Student: I have an antibody, shown as its heavy and light variable domains, and a target, the ribosomal subunit interface protein from Bacteroides. Each chain is numbered straight through from its first residue. How does the starting design sit?
The target sequence: MMEVGIHSINFEAREHLVNFVQEGVDKLERFYENIQKAEVFLKLKADPALNKEVGIRIHVPGTELYASKTCETFEEATDEVLEALIRQLKKYKARQVS
The starting antibody: VH: QVQLQQSGAELVRPGTSVKISCKASGYTFRKSEMGWVKQRPGHGLEWIGDIWLRFGYINYNEKFKGKATLTADTSSSTAYMQLSSLTSEDSAVYFCATRTKSLSYWGQGTTLTVSS VL: DIQMTQSSSSFSVSLGDRTTITCKASEDVYYSLAWFQQKPGNAPRLLISGASALQTGVPSRFSGSGSGKDYTLSITSLQTEDVATYYCQQRDGGPKTFGGGTKLEIK

Here is the predicted structure of the unmutated complex.
């Protein structure tokens, strides 16, 4: 199982959000089983219209992959970041074949 | 054009189960969440839960855990809500709804009547 | 769960008037607040998300404001098609709870 660290900045994340993020990140292993570590950064920004930022860094052999998004909710931003990381993982796996 | 088409009205007896469907078209089904809302006269709108289709995460309102079960079939672009152990308190209109890129789309509603 | 309170269940309002509908959360919702319009026999329609972001196709006479626990929907120059029930919804807590609704009627 990969180690997952979840960090909140400028607010205290509610349990439901932590659980949502944890379950979403855990499912990245379906796309690449050798993810070593994931670091999640949840930031509440000052902009009232769009102020929920999620950044996720994952550590894979030889490099790290990163994506971030800002949305109206942390759940929406998490979902979009995970999609971006899945695309990056597919490219990373393709390079390993060579 | 985005459309959410729900299954038709249901008249059922207490103690049974019912499964309401919500068929999506006009957008990429797996890139969104599907939420479910209950509406009774005098009770306004109640959020039941949502299913996040990319990862299969299901977020329930605690009040509806054990009552509602959310599923989806991505091959048919259809979300489902099963309601179990039906009572008269479950008589309501039920909506499915999704948001994609700040746009909001709702099904037409499914009327459920639970009567003896 | 975060409870959402709309203090008025109904208003009678004259055409062309300005009106406001308020929504109070039991906890800070950090602008994750939406406003919906619902007419009898129809599904709710999203008007405003993120407390103040007007949705495409919604007339500019609608606006939203607020922060923390206190949010408002404002309608300037009320039209006949604005007769409806209005709900707030918070999307910050686990359950995405709605307010009880405020019905606008024409005097």
């Amino acid at each position: 199982m990969m180690e997952v660290g979840i960090h909140s900045i400028n607010f205290e994340a509610r349990e439901h959000l932590v659980n949502f993020v944890q379950e979403g990140v855990d499912k990245l292993e379906r796309f690449y089983e050798n993810i070593q570590k994931a670091e999640v950064f949840l930031k509440l920004k000052a902009d009232p219209a769009l102020n929920k930022e999620v950044g996720i860094r994952i550590h894979v052999p030889g490099t790290e992959l990163y994506a971030s998004k800002t949305c109206e909710t942390f759940e929406e931003a998490t979902d979009e970041v995970l999609e971006a990381l899945i695309r990056q993982l597919k490219k990373y796996k393709a390079r390993q074949v060579s | 054009q985005v459309q959410l088409q729900q299954s038709g009205a249901e008249l059922v007896r207490p103690g049974t189960s019912v499964k309401i469907s919500c068929k999506a078209s006009g957008y990429t089904f797996r890139k969104s969440e599907m939420g479910w809302v209950k509406q009774r006269p005098g009770h306004g709108l109640e959020w039941i839960g949502d299913i996040w289709l990319r990862f299969g995460y299901i977020n329930y309102n605690e009040k509806f855990k054990g009552k509602a079960t959310l599923t989806a079939d991505t091959s048919s672009s259809t979300a489902y809500m099963q309601l179990s152990s039906l009572t008269s308190e479950d008589s309501a209109v039920y909506f499915c709804a999704t948001r994609t890129k700040s746009l909001s789309y709702w099904g037409q509603g499914t009327t459920l009547t639970v009567s003896s | 769960d975060i409870q959402m309170t709309q203090s008025s269940s109904s208003f009678s309002v004259s055409l062309g008037d300005r009106t406001t509908i308020t929504c109070k959360a039991s906890e800070d919702v950090y602008y994750s607040l939406a406003w919906f319009q619902q007419k009898p026999g129809n599904a709710p329609r999203l008007l405003i998300s993120g407390a103040s972001a007007l949705q495409t196709g919604v007339p500019s006479r609608f606006s939203g404001s607020g922060s923390g626990k206190d949010y408002t929907l404002s309608i300037t120059s009320l039209q006949t098609e604005d007769v409806a029930t209005y709900y707030c919804q918070q999307r910050d807590g686990g359950p995405k709870t709605f307010g009880g609704g405020t019905k606008l009627e024409i005097k």

Tutor: Bear in mind that the structures and the binding verdicts alike come from computed models, not from experiments. In the model, the heavy chain lies across two target helices. Its Trp52 and Tyr57 cover the target's Phe20, Phe55 sits among the target's Lys27, Leu82 and Ile86, and Lys31 and Arg54 pair with acidic residues, chiefly the target's Glu83. Heavy Arg99 forms a salt bridge with the target's Glu72. The light chain meets the target's Arg14, His16 and Lys52, largely through its first and third CDR loops.

Student: The first step pairs two substitutions: heavy Phe55 to Glu, in the second CDR loop, and light Gly93 to Thr, in the third. Do they raise, lower or preserve predicted binding to the target?

Tutor: They are predicted to lower it, by a wide margin, so the parent sequence stays as it is. Phe55 starts out against the target's Lys27, Leu82 and Ile86, while Gly93 only grazes Arg14 and His16. With the pair in place, the model settles on no reliable placement, so there are no new contacts to read. A likely reason is that a charged Glu cannot replace an aromatic ring beside Leu82 and Ile86.

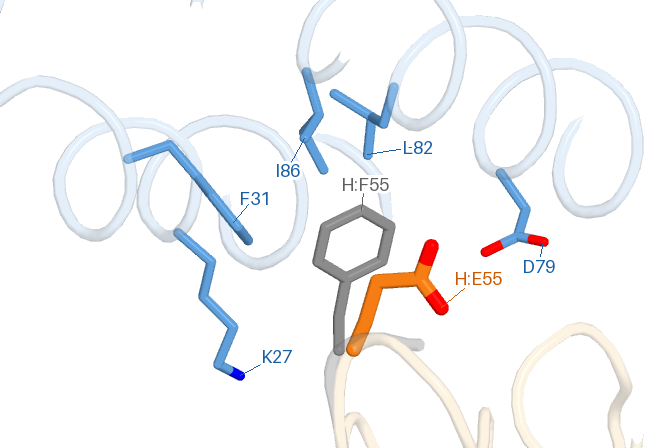
Heavy Phe55 to Glu laid onto the earlier design's pose, with the old side chain gray, the new one orange, and the target's Lys27, Phe31, Asp79, Leu82 and Ile86 blue. Throughout, dashed lines are the polar contacts of just the one model drawn; a bond that most other predictions lack is treated as absent in the text.

Student: Next come heavy Phe55 to Val and Tyr57 to Arg, both in the second CDR loop, with light Tyr31 to Ser in the first. Can this variant out-bind the parent sequence?

Tutor: No, it is predicted to fall far short. Val55 leaves Lys27 and Leu82 and rests on the target's Phe20, Glu23 and Gly24 instead. Arg57 still touches Phe20 and adds a salt bridge with Glu23, and light Ser31 stays on Pro48. The new charge pair evidently doesn't rescue the set. Val is smaller than Phe and has no ring, which may be why it doesn't hold the old site.

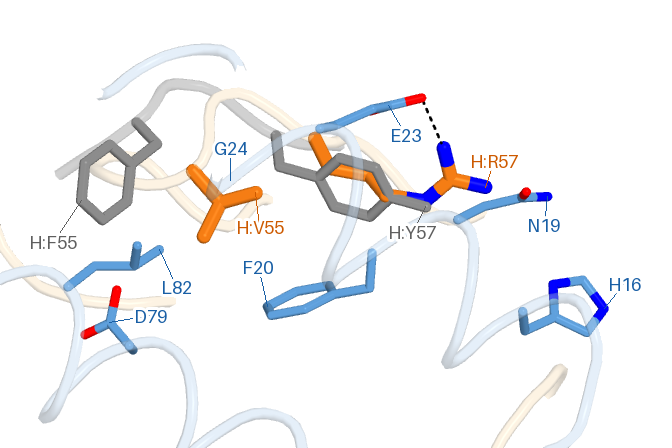
Heavy Phe55 to Val and Tyr57 to Arg, with the target's His16, Asn19, Phe20, Glu23, Gly24, Asp79 and Leu82.

Student: Now heavy Arg54 to Glu, again in the second CDR loop, with light Arg91 to Val in the third. What is the expected binding outcome relative to the parent sequence?

Tutor: Likely impaired, and severely. Arg54 makes salt bridges with the target's Asp79 and Glu83, whereas light Arg91 merely brushes Glu72 and Thr73. The variant gives no trustworthy pose. The probable culprit is charge: Glu54 would put a negative group where the target is already negative. Still, the two substitutions are not tested apart.

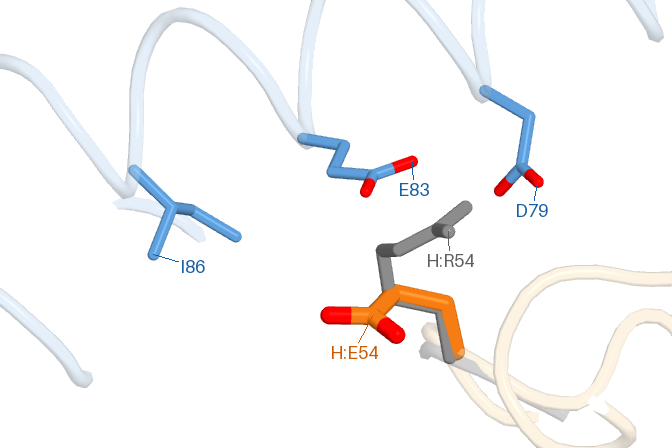
Heavy Arg54 to Glu, with the target's Asp79, Glu83 and Ile86.

Student: This step has heavy Tyr57 to Ile, in the second CDR loop, and light Tyr30 to Asn, in the first. What happens to binding when the antibody carries both?

Tutor: Binding probably improves, so both join the parent sequence. The contacts hardly move. Ile57 covers the target's Phe20 and Glu23 as Tyr57 does, and Asn30 keeps its place on Leu44 and its backbone hydrogen bond to Lys52. The one gain is a backbone hydrogen bond from light Gly93 to His16. Ile offers Phe20 a compact greasy surface, which may help, but nothing here separates the two substitutions.

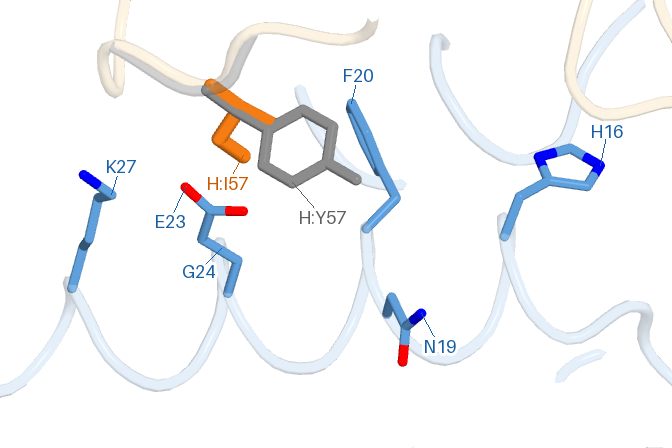
Heavy Tyr57 to Ile, with the target's His16, Asn19, Phe20, Glu23, Gly24 and Lys27.

Student: If you have time, could you check whether heavy Arg99 to Tyr, in the third CDR loop, with light Asp28 to Gln in the first and Lys96 to Ser in the third, makes a stronger partner for the target than the parent sequence?

Tutor: No, a weaker one is predicted. Arg99 loses its salt bridge with the target's Glu72, and Tyr99 finds no lasting contact. Ser96 also lets go of His16 and Glu75, which Lys96 touches only lightly. Gln28 keeps the backbone hydrogen bond to Arg14, so that contact doesn't explain the drop. The lost positive charge opposite Glu72 is the likeliest reason.

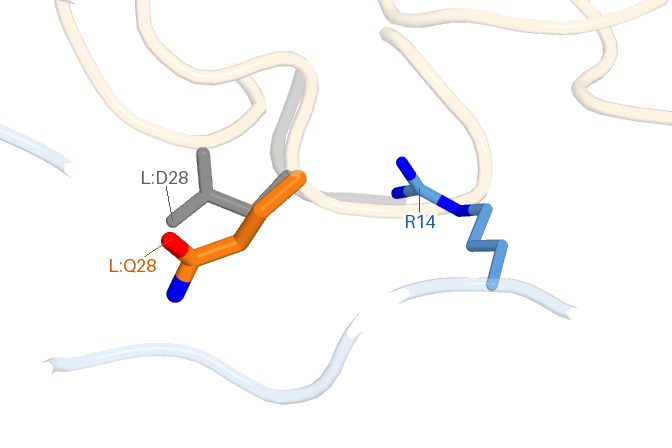
Light Asp28 to Gln, with the target's Arg14.

Student: What is the expected affinity change for heavy Trp52 to Met in the second CDR loop, heavy Lys101 to Asn in the third, and light Asp28 to Ser in the first?

Tutor: A large decrease is predicted. Trp52 spreads over the target's Phe20, Glu75, Glu76 and Asp79, and Met52 keeps only Phe20 and Asp79. Asn101 gives up a salt bridge with Glu80, while Ser28 retains its backbone bond to Arg14. Light Asp92 also loses its backbone hydrogen bonds to Arg14 and His16. Met lacks the broad aromatic face of Trp, a plausible part of the loss, though three changes share it.

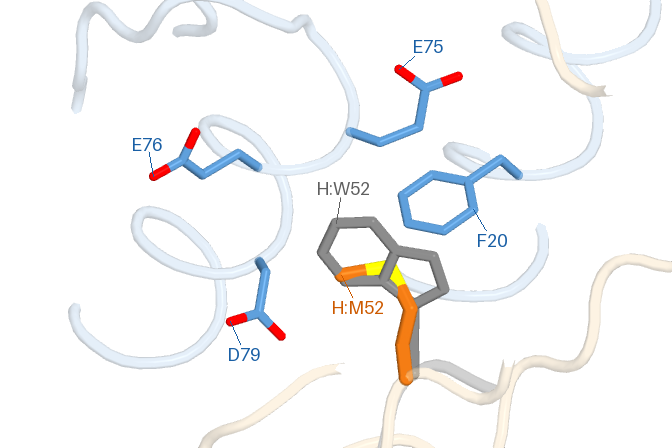
Heavy Trp52 to Met, with the target's Phe20, Glu75, Glu76 and Asp79.

Student: Does the next set raise, lower or preserve predicted binding? It is heavy Arg99 to Glu, in the third CDR loop, light Ser49 to Leu, in the framework, and light Arg91 to Met, in the third CDR loop.

Tutor: It is predicted to lower it greatly. In the parent sequence, Arg99 and Ser49 both engage the target's Glu72, one by a salt bridge and the other by a hydrogen bond, and Arg91 grazes Thr73. The variant's pose is too uncertain to interpret. Glu99 would probably repel Glu72, and Leu49 has no polar group to offer it.

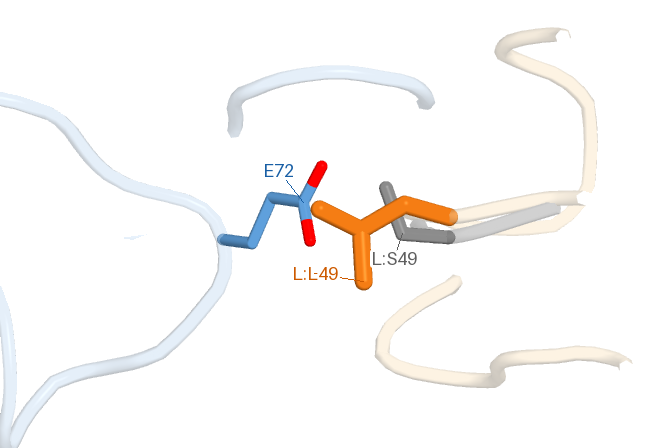
Light Ser49 to Leu laid onto the earlier design's pose, with the target's Glu72.

Student: Can the variant with heavy Ile57 to Thr, in the second CDR loop, light Ser49 to Thr, in the framework, and light Asp92 to Leu, in the third CDR loop, out-bind the parent sequence?

Tutor: No, it is expected to fall far behind. The contacts at stake are Ile57 on the target's Phe20 and Glu23, Ser49 bonded to Glu72, and Asp92 in a salt bridge with Arg14. No dependable pose emerges to show what replaces them. Leu92 cannot pair with a positive Arg14, which may matter most, but the set leaves that open.

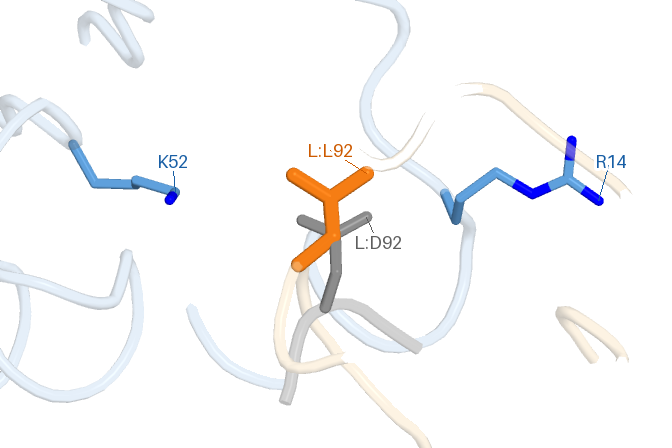
Light Asp92 to Leu, with the target's Arg14 and Lys52.

Student: What outcome do you expect, relative to the parent sequence, for heavy Gly56 to Thr and Ile57 to Thr, neighbors in the second CDR loop, plus light Asp92 to Tyr in the third?

Tutor: Likely impaired. Thr57 holds on to the target's Phe20 but drops Glu23, and Thr56 does no more than touch Lys27. Tyr92 moves onto Lys52, giving up the salt bridge with Arg14. Light Asn30 gains a hydrogen bond to Asn51, yet Asp28, Gly93 and Gly94 lose their backbone bonds. Swapping a negative side chain for a neutral one beside Arg14 probably contributes.

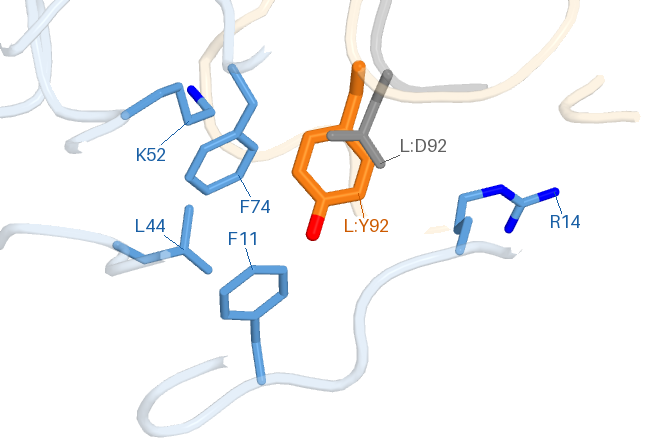
Light Asp92 to Tyr, with the target's Phe11, Arg14, Leu44, Lys52 and Phe74.

Student: What happens to binding when the antibody carries heavy Thr100 to Arg and light Arg91 to Leu, each in a third CDR loop?

Tutor: Binding probably improves, and both substitutions are kept. Thr100 has no steady contact, and Arg100 just reaches the target's Glu76. Leu91 settles on Thr73, which Arg91 only skims. Elsewhere, heavy Lys31 now rests on Glu83, Phe55 reaches Phe31, and the backbone of Lys101 bonds to Glu76. A positive Arg near acidic Glu76 is a sensible partial explanation, with the credit still shared.

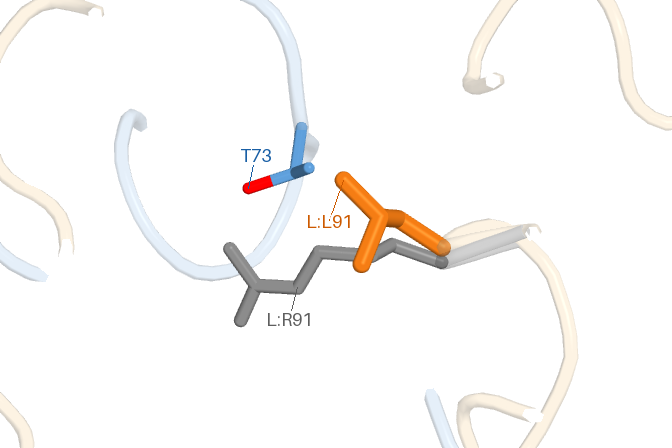
Light Arg91 to Leu, with the target's Thr73.

Student: If you have time, could you check whether heavy Ile57 to Thr, in the second CDR loop, with light Gly93 to Asp, in the third, gives the target a stronger partner than the parent sequence?

Tutor: No, the prediction is a weaker one. Thr57 again keeps the target's Phe20 and loses Glu23. Asp93 does gain a salt bridge with Arg14, but the backbone bonds from light Asp28 to Arg14 and from Asn30 to Lys52 disappear, as does the Ser49 bond to Glu72. Thr is smaller and more polar than Ile, so it probably covers Phe20 less well.

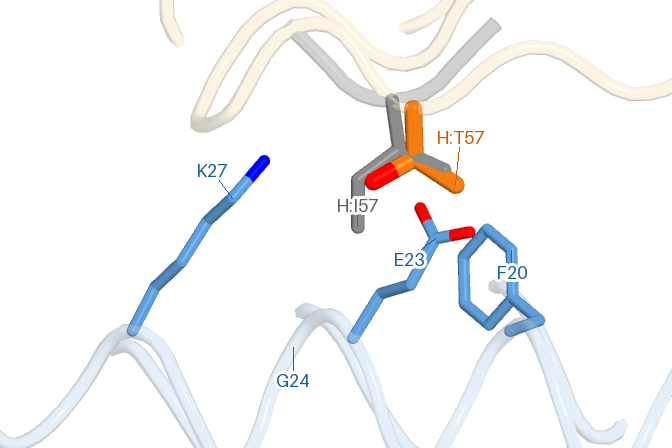
Heavy Ile57 to Thr, with the target's Phe20, Glu23, Gly24 and Lys27.

Student: What is the expected affinity change for heavy Ile57 to Glu, in the second CDR loop, with heavy Lys101 to Asn, in the third?

Tutor: A large decrease. Glu57 stays on the target's Phe20 and bonds to the backbone of Gly24, but it also sits near Glu23, a like charge. Asn101 preserves the backbone bond to Glu76, and Arg100 even picks up contacts with Asp79 and Glu80. Repulsion between Glu57 and Glu23 is the likely problem.

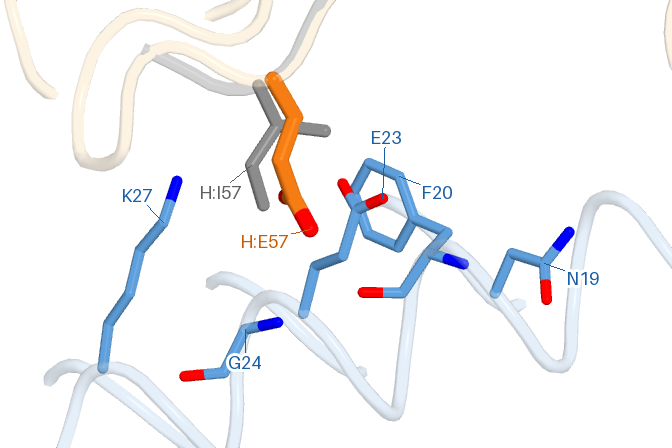
Heavy Ile57 to Glu, with the target's Asn19, Phe20, Glu23, Gly24 and Lys27.

Student: Heavy Arg100 to Ile and Ser102 to Arg, both in the third CDR loop, come with light Ser49 to Val in the framework. Is predicted binding raised, lowered or preserved?

Tutor: It is lowered. Ser102 and Ser49 each hydrogen-bond to the target's Glu72 in the parent sequence. Arg102 turns to Leu50 instead, and Val49 touches Glu72 without a hydrogen bond. Ile100 has no steady contact, and the gains at Lys31, Phe55 and Lys101 vanish. Loss of polar partners for Glu72 is a reasonable inference, with no way to rank the three changes.

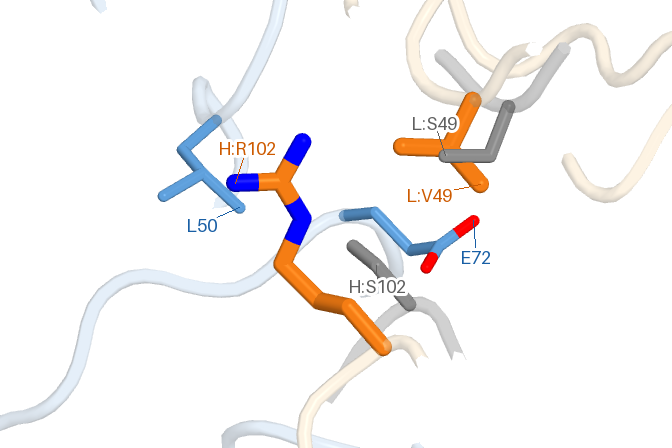
Heavy Ser102 to Arg and light Ser49 to Val, with the target's Leu50 and Glu72.

Student: Can a variant with heavy Trp52 to Val and Ile57 to Gln, in the second CDR loop, and light Leu91 to Asn, in the third, out-bind the parent sequence?

Tutor: No, it is predicted to fall far short. Trp52 and Ile57 together cover the target's Phe20, and Leu91 sits on Thr73. The model finds no firm placement for the variant. Val is much smaller than Trp and Gln is polar, so Phe20 probably loses much of its greasy cover.

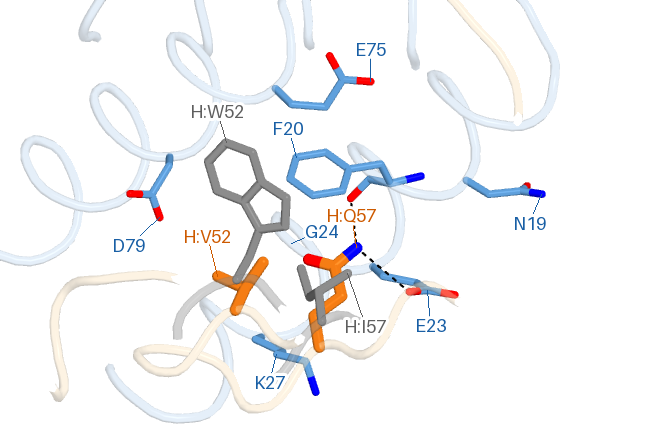
Heavy Ile57 to Gln and Trp52 to Val, with the target's Asn19, Phe20, Glu23, Gly24, Lys27, Glu75 and Asp79.

Student: What outcome is expected, relative to the parent sequence, for heavy Arg100 to Leu, in the third CDR loop, and light Asn30 to Tyr, which restores the starting residue in the first?

Tutor: Likely impaired. Tyr30 makes the same contacts as Asn30, with the target's Leu44 and Lys52, so they don't account for the result. Leu100 loses Arg100's light touch on Glu76, and heavy Lys31 loses its salt bridge with Glu83. Removing a positive charge from this acidic area may be part of the reason.

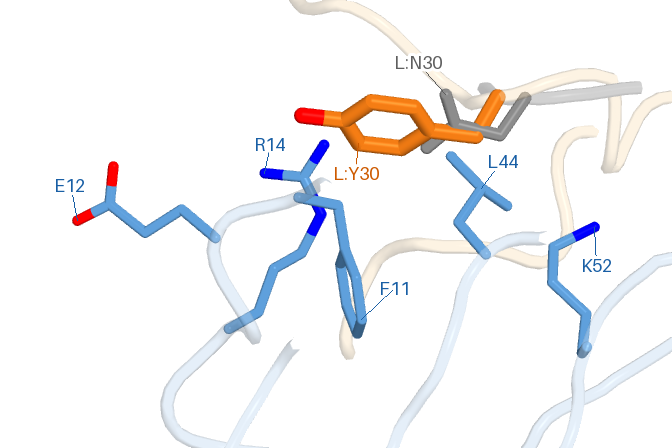
Light Asn30 to Tyr, with the target's Phe11, Glu12, Arg14, Leu44 and Lys52.

Student: What happens to binding with heavy Lys31 to Asn, in the first CDR loop, and light Asp92 to Tyr, in the third?

Tutor: Binding probably deteriorates. Asn31 gives up the salt bridge with the target's Glu83 and only grazes Asp79. Tyr92 leaves Arg14 for Lys52, as it does in the earlier set. New contacts appear, including a salt bridge from heavy Lys101 to Glu80, but they don't compensate in the prediction. Losing two opposite-charge pairs at once is the simplest reading.

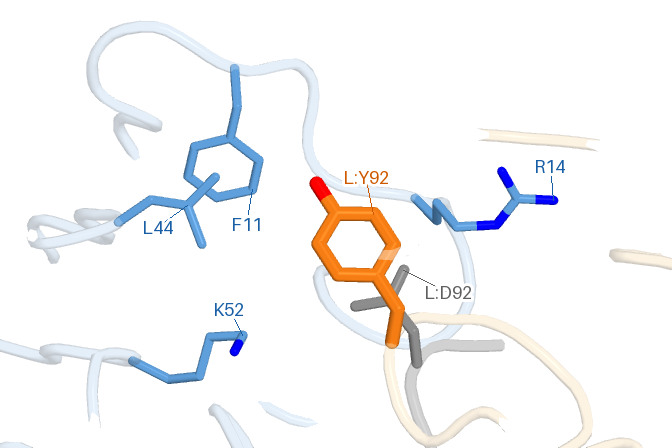
Light Asp92 to Tyr, alongside heavy Lys31 to Asn, with the target's Phe11, Arg14, Leu44 and Lys52.

Student: If you have time, could you check whether heavy Gly56 to Asp, in the second CDR loop, with light Ser32 to Thr in the first and Ala53 to Ser in the second, makes a stronger partner than the parent sequence?

Tutor: Yes, a stronger partner is predicted, and all three substitutions are carried forward. Asp56 comes just within reach of the target's Lys27, an opposite charge that may help. Thr32 keeps its hydrogen bond to Lys52 but loses the one to the backbone of Glu72. Ser53 lightly touches Ala49 and Glu72, while Leu91 slips off Thr73. These small shifts don't fully explain the gain.

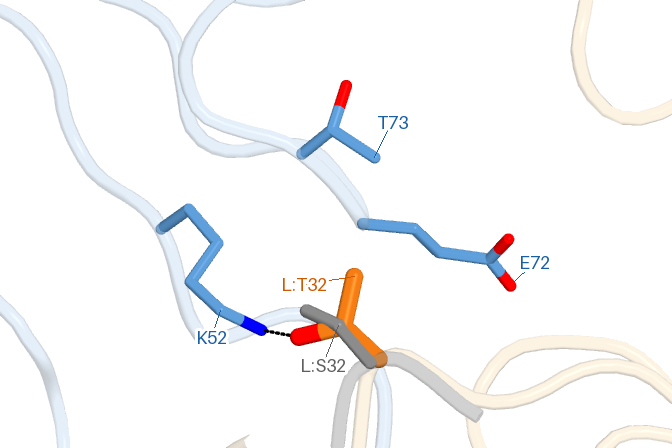
Light Ser32 to Thr, with the target's Lys52, Glu72 and Thr73.

Student: Which design is the overall best, and what does it carry?

Tutor: It is this latest one, predicted to bind far better than the start. Its heavy chain has Asp56, Ile57 and Arg100, and its light chain has Asn30, Thr32, Ser53 and Leu91.
The final antibody: VH: QVQLQQSGAELVRPGTSVKISCKASGYTFRKSEMGWVKQRPGHGLEWIGDIWLRFDIINYNEKFKGKATLTADTSSSTAYMQLSSLTSEDSAVYFCATRRKSLSYWGQGTTLTVSS VL: DIQMTQSSSSFSVSLGDRTTITCKASEDVNYTLAWFQQKPGNAPRLLISGASSLQTGVPSRFSGSGSGKDYTLSITSLQTEDVATYYCQQLDGGPKTFGGGTKLEIK

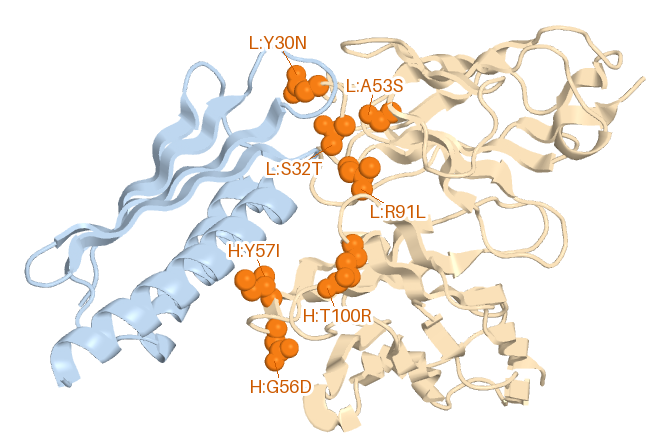
The whole final complex, with the target pale blue, the antibody pale orange, and the side chains that differ from the start as orange spheres.

Student: So what does this target want from a binder?

Tutor: The predictions favor a greasy center ringed by matched charges. Around the target's Phe20, they favor a broad aromatic at heavy 52 and Ile at heavy 57; Thr, Gln, Glu and Arg at 57 all appear in weaker sets. Heavy 55 favors Phe, against Lys27, Phe31 and Leu82, over Val or Glu.

The target's acidic helix and the nearby Glu72 call for positive side chains: Lys at heavy 31, and Arg at heavy 54 and 99. Avoid Glu at 54 or 99. Arg at heavy 100 looks useful too, though its contact is faint. On the light chain, Asp92 suits the target's Arg14 better than Leu or Tyr, and a small Ser49 suits Glu72 better than Leu, Thr or Val. Light Asp28 bonds through its backbone, which Gln and Ser preserve, so its side chain matters less clearly.

Keep some doubt throughout, because every step combines substitutions and none is tested alone. A new salt bridge is no guarantee either: Arg57 and light Asp93 each gain one, and both sets are still predicted to bind less well.